Biochemist: How does a binder grip a surface where aromatic and methionine side chains lie among glutamates and asparagines? The target is a dinitrogenase iron-molybdenum cofactor biosynthesis domain-containing protein from Archaea.

Target sequence: MTNKVGIPVNGSNVSGPGEGTEIHIFEVENTKYKLVESYENPAIKATSTRGIHMLKSVLSKNVNAIIVSEIGAPGVNFLKNKIKIYYANNMNENEAMEFYINSKLEEITVATHESPHHDGNTHKL

Starting minibinder: QLFREFSPEMAEEMAEMYRRDPDGFFRWYQRMERRLRRMGSREARQLMRFIREVTVELMQEQRRQQ

Predicted complex (target, then binder):
Amino acid sequence: MTNKVGIPVNGSNVSGPGEGTEIHIFEVENTKYKLVESYENPAIKATSTRGIHMLKSVLSKNVNAIIVSEIGAPGVNFLKNKIKIYYANNMNENEAMEFYINSKLEEITVATHESPHHDGNTHKL
Amino acid sequence: QLFREFSPEMAEEMAEMYRRDPDGFFRWYQRMERRLRRMGSREARQLMRFIREVTVELMQEQRRQQ
């Protein structure tokens, strides 16, 4: 069975949905993964709701999960009951995929950054 | 790479911990990551990068032995 994982990136570094310049799609087979698609993040050209534009794009690729360095409440709510969201703190995409295939990435179920009334949470969770 | 030269004992301890108790290793990893992130210093970020790189190598080595 083949799983697909979407990752927004700046260069090779995992980013938040609206912050990445590209979206990379990896296929996962057993313990191996390979990059199968790389394309410009549509959030770059969006005037508003940039993260949602990225998330709609990655869902159209039939991914089973995404890996992000952060995600807001609108993004978490948008993906609720659709795909899983994983957190990669300060990782490049290959490091993130290594942790992912070993089931060592933390799953996000609540936003990693808060509303405009930011309270300074270190891990936001 | 440079951190391996400065901390060979730490990499060996991590490798031993990983082999003995992988789940315990990753609990330790998460605690260290949170602690080093809170510190925020250049030195803390460099140490965390070393720890992450060693961890990736350990996971890759384990996969090759399967």

Structural biologist: It must cover the greasy patches while satisfying their polar neighbours. Every structure and binding effect here, however plausible, is computed rather than measured.

Biochemist: Is R52Y, in the binder's third helix, predicted to be enhancing, neutral or detrimental?

Structural biologist: Enhancing. Arg52 forms a salt bridge with target Glu95, packs on Met91 and hydrogen-bonds to the Asn90 backbone. Tyrosine loses the bridge but bonds to the Asn89 backbone and lies against Asn89, Asn90, Met91 and Phe99, probably covering this mixed surface better. Binder Arg37 and Arg45 also gain contacts, while Glu33 and Arg63 lose some. This mutant becomes the parent, the design that later changes build on.

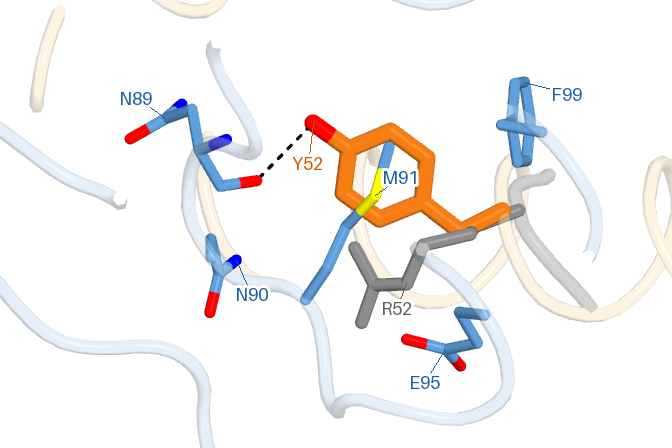
R52Y near target Asn89, Asn90, Met91, Glu95 and Phe99, with the old side chain gray, the new orange and target residues blue. Each close-up shows one of several predicted models, with close polar atoms joined by dashes; the text counts only contacts that most of the models share.

Biochemist: What would you anticipate from R37S, in the second helix?

Structural biologist: A steep decline in predicted binding. Arg37 rests on target Tyr87 and Asn89 and pairs with Glu106. Serine manages only a hydrogen bond to Asn89, apparently too little to replace them.

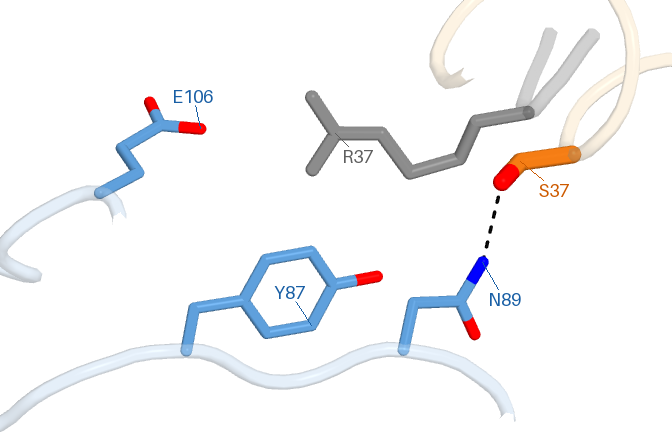
R37S beside target Tyr87, Asn89 and Glu106.

Biochemist: Is modelled binding impaired by F26W, in the same helix?

Structural biologist: Not at all; it's enhanced. Phe26 touches only target Lys104, whereas the larger indole also reaches Phe99, plausibly burying more nonpolar surface. This is the new parent.

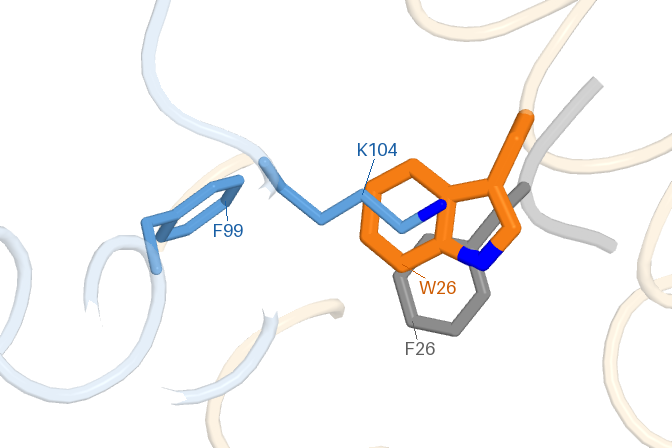
F26W with target Phe99 and Lys104.

Biochemist: Weaker or stronger with R37E?

Structural biologist: Much weaker, in the prediction, with no reliable placement on the target. Reversing the charge removes the attraction to target Glu106 and puts an acid one helical turn from the binder's own Glu33; either could hurt.

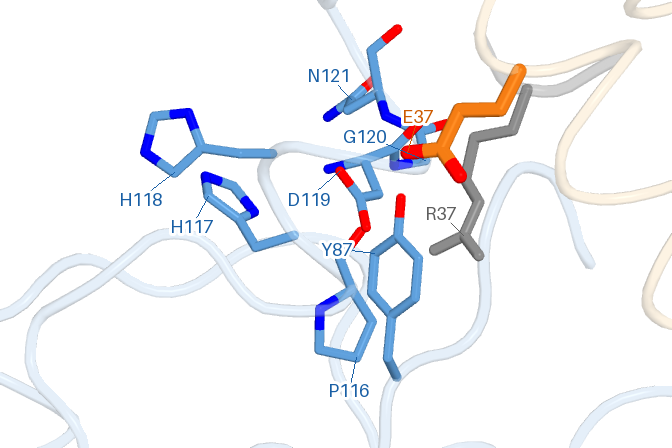
R37E superimposed on the parent's pose, near target Tyr87 and Pro116 through Asn121.

Biochemist: Would R34L, G40L and V56Y together leave binding unaffected?

Structural biologist: No, computed binding drops sharply. Binder Arg34 only grazes target Glu106, Gly40 sits in a loop without steady contact, and neither leucine engages. In the third helix, Val56 fits against target Glu95, Glu98 and Phe99; tyrosine loses Phe99. The binder shifts and gives up contacts with Asn89 and Asn90. Bulk at 56 is a suspect, but it isn't isolated.

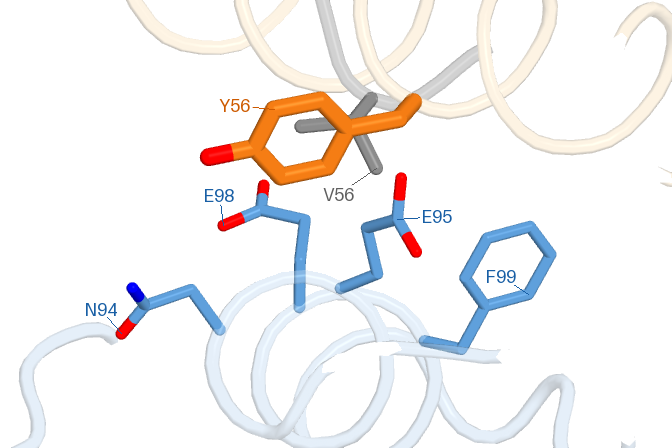
V56Y among target Asn94, Glu95, Glu98 and Phe99.

Biochemist: How would you classify Y29F, R34Y and R37E combined?

Structural biologist: Detrimental, by prediction. In the second helix, Phe29 keeps tyrosine's contact with target Phe99, and Tyr34 finds no steady partner. Glu37 merely brushes target Tyr87 and Asn89, without the Glu106 bridge. That loss may contribute, though the changes can't be separated.

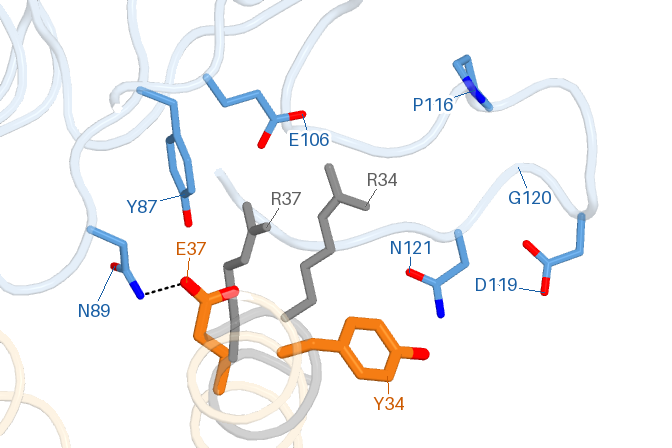
R37E and R34Y near target Tyr87, Asn89, Glu106 and Pro116.

Biochemist: What do you expect from Y52F, V56K and M59Q?

Structural biologist: A large predicted decline, with no dependable binding mode. These third-helix changes remove the hydroxyl at 52 and put polar groups where Val56 and Met59 cover target Glu98 and Phe99. Burying those groups could be costly, but no single change can be blamed.

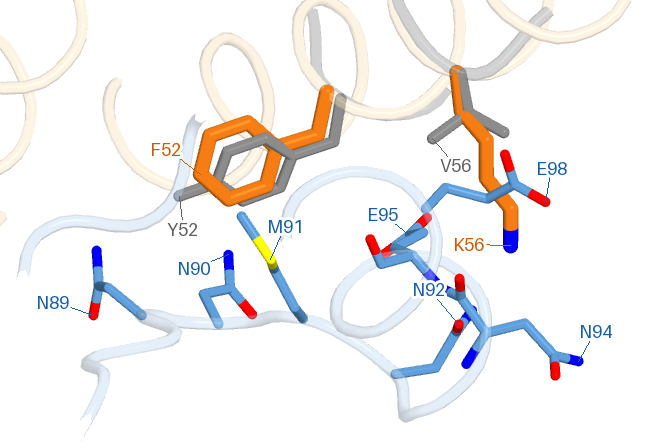
Y52F and V56K overlaid on the parent's pose, near target Asn89, Asn90, Met91, Glu95 and Glu98.

Biochemist: Does R37I impair binding?

Structural biologist: Yes, severely in the model, which cannot settle on a complex. Short, branched isoleucine can't pair with target Glu106 and may not reach Tyr87 as arginine does.

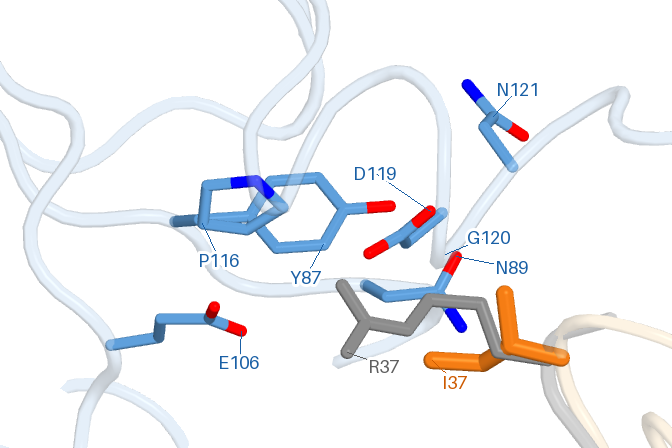
R37I placed on the parent's pose, near target Tyr87, Asn89 and Glu106.

Biochemist: Weaker or stronger with E33Q, R37E and R42P?

Structural biologist: Predicted stronger. Glu37 loses arginine's bridge to target Glu106, but now packs against and hydrogen-bonds to Tyr87 and Asn89. Binder Glu33 only skims Asn89; Gln33 makes no steady contact, nor does either residue at 42. Since R37E alone fares badly, its companions matter. Perhaps Gln33 relieves repulsion with Glu37, or proline steadies the start of the third helix. The parent takes all three changes.

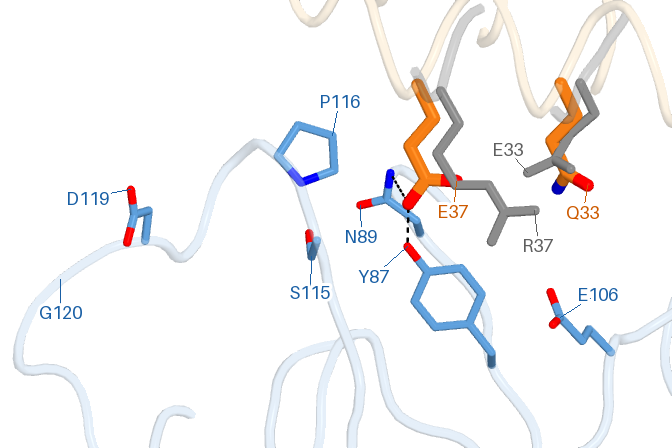
R37E and E33Q near target Tyr87, Asn89 and Glu106.

Biochemist: Is it true that Q60H, in the third helix, leaves binding unaffected?

Structural biologist: No, predicted binding falls. Histidine, like glutamine, touches and hydrogen-bonds to target Glu98, so the contacts don't explain it.

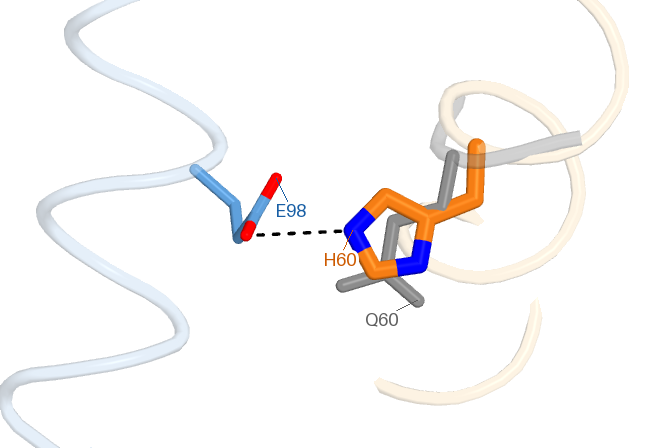
Q60H beside target Glu98.

Biochemist: Is Q60R enhancing, neutral or detrimental?

Structural biologist: Neutral, as computed. A salt bridge replaces the hydrogen bond to target Glu98, perhaps adding little because binder Arg63 already pairs with that acid. The parent keeps glutamine.

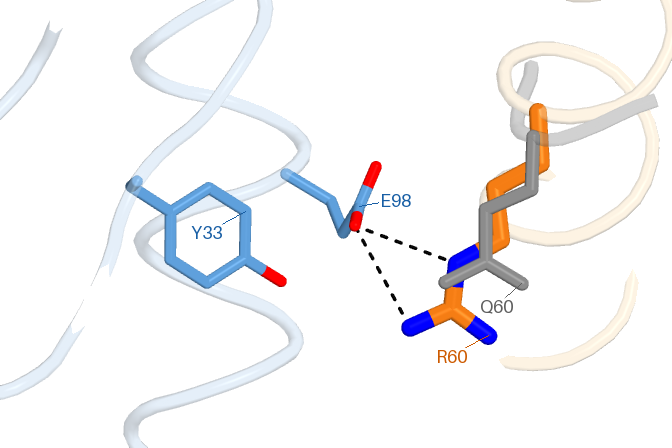
Q60R with target Tyr33 and Glu98.

Biochemist: What would you anticipate from M59F?

Structural biologist: Essentially no difference in predicted binding. The ring keeps methionine's contacts with target Glu98, Phe99 and Asn102 and adds Lys104, but binder Gln60 loses Glu98. The effects may cancel, and Met59 stays.

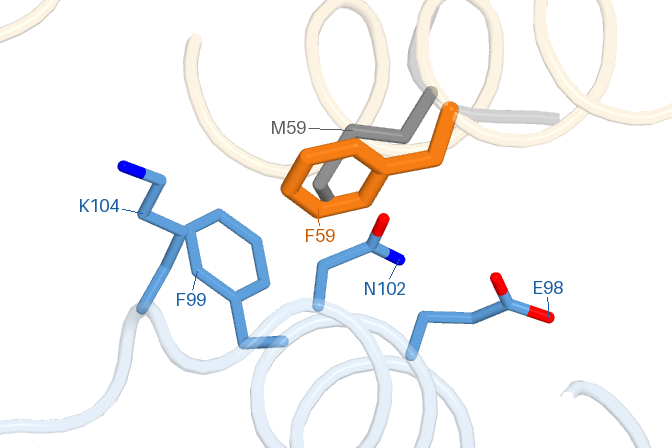
M59F among target Glu98, Phe99, Asn102 and Lys104.

Biochemist: Is binding impaired by E37M?

Structural biologist: No, it's predicted to be preserved. Methionine lacks glutamate's hydrogen bonds but still lies on target Tyr87 and Asn89, suggesting that packing can suffice in this background. The parent retains Glu37.

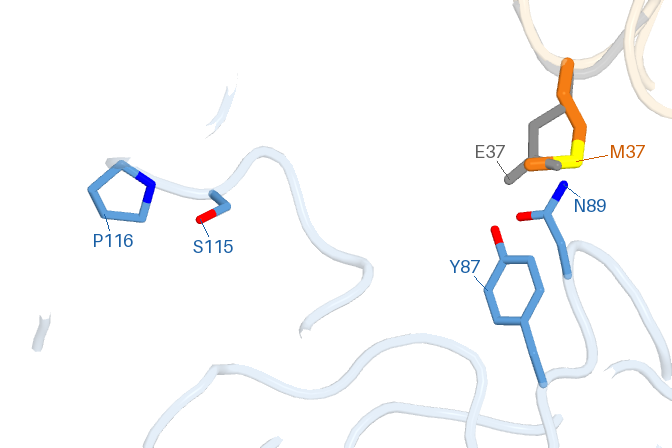
E37M near target Tyr87, Asn89, Ser115 and Pro116.

Biochemist: Weaker or stronger with R45V, early in the third helix?

Structural biologist: Far weaker, computationally, with no trustworthy pose. Arg45 lies against target Asn90 and hydrogen-bonds to it. Valine has neither the length nor the polar tip, which probably loosens the hold on that loop.

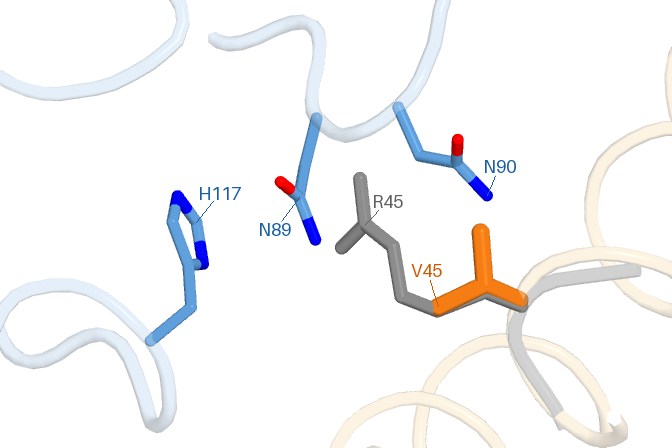
R45V overlaid on the parent's pose, near target Asn89, Asn90 and His117.

Biochemist: Would R49H, one turn along, leave binding unaffected?

Structural biologist: No, it's expected to drop. Arg49 bonds to the backbone of target Asn90 and forms a salt bridge with Glu95. Histidine still bonds to Asn90 but loses the bridge, the likely cost.

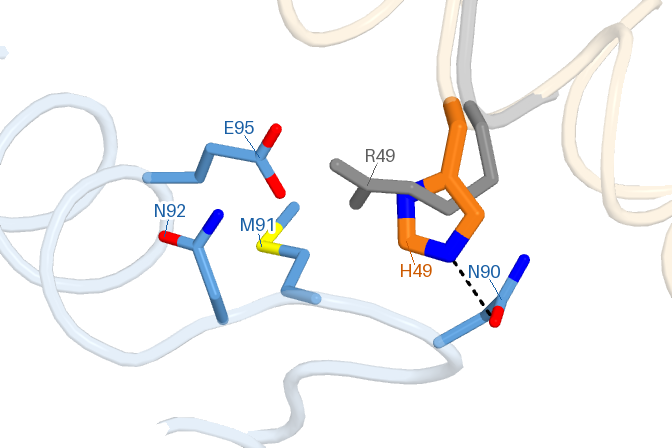
R49H near target Asn90, Met91, Asn92 and Glu95.

Biochemist: How would you classify E53D, another turn along?

Structural biologist: Detrimental, in the model. Both acids sit close to the like charge of target Glu95, so shortening leaves the repulsion in place. The contacts don't show why aspartate does worse.

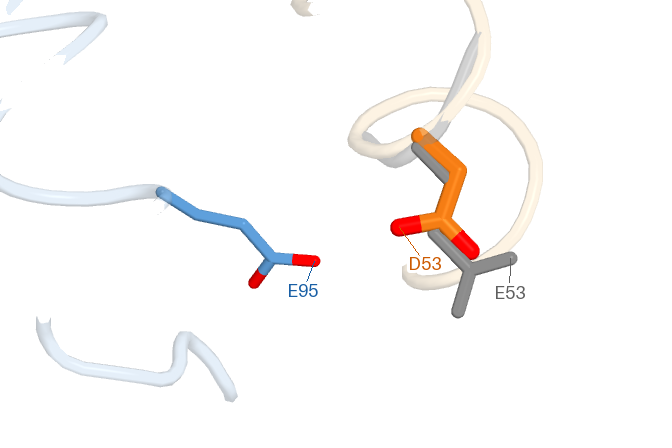
E53D beside target Glu95.

Biochemist: What do you expect from W26Q?

Structural biologist: A steep predicted decline, leaving the binder's position uncertain. Glutamine is smaller and more polar, and presumably cannot replace the indole across target Phe99 and Lys104.

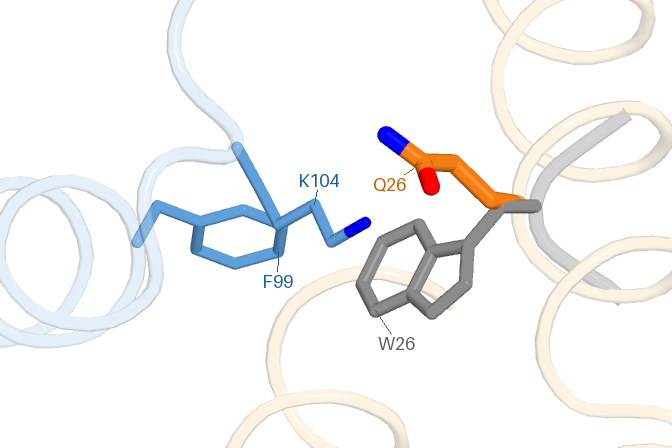
W26Q superimposed on the parent's pose, by target Phe99 and Lys104.

Biochemist: Is binding impaired by W26Q together with E53I and M59T?

Structural biologist: Yes, greatly, by prediction, and no convincing complex emerges. Ile53 removes a charge facing target Glu95, while Thr59 shortens a side chain covering Phe99. W26Q alone is already very damaging, so we learn only that these additions don't rescue it.

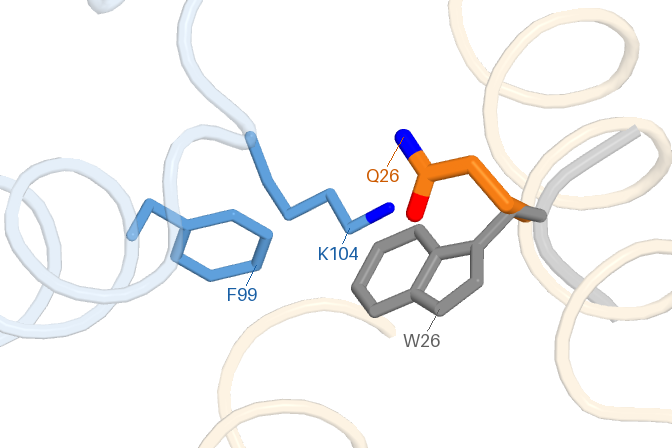
W26Q from the combined mutant, laid on the parent's pose by target Phe99 and Lys104.

Biochemist: Which design comes out best overall?

Structural biologist: The parent carrying F26W, E33Q, R37E, R42P and R52Y. Its predicted binding is far better than the starting design's, and its interface is modelled with confidence.

Final sequence: QLFREFSPEMAEEMAEMYRRDPDGFWRWYQRMQRRLERMGSPEARQLMRFIYEVTVELMQEQRRQQ

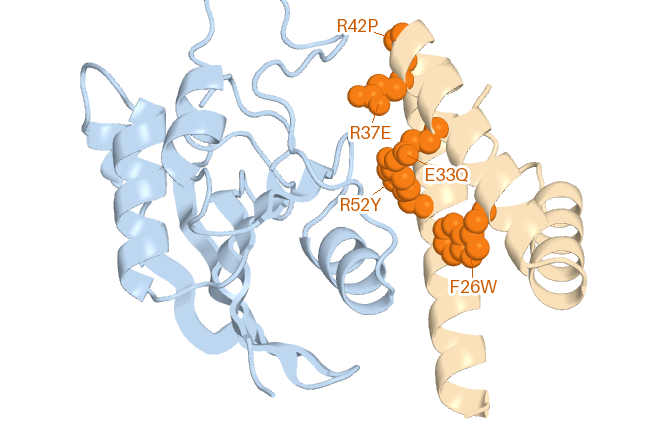
The final complex, target pale blue and binder pale orange, with side chains that differ from the start as orange spheres.

Biochemist: So what does this target want from a binder?

Structural biologist: The predictions favor a largely nonpolar cover over target Phe99, made from binder Trp26, Tyr29, Tyr52, Thr55, Val56 and Met59, with phenylalanine tolerated at 59. Around it, they favor long polar side chains: binder Arg45 and Arg49 at target Asn90, with Arg49 also pairing with Glu95, and binder Arg63 with glutamine or arginine at 60 facing target Glu98.

Binder position 37 appears to need a long, unbranched side chain against target Tyr87 and Asn89: arginine in the earlier background, or glutamate or methionine alongside Gln33 and Pro42. The predictions argue against R37E alone, serine or isoleucine replacing Arg37, glutamine at 26, valine at 45, histidine at 49 or 60, and aspartate at 53. Bulk or charge at 56 is also suspect, though seen only alongside other changes.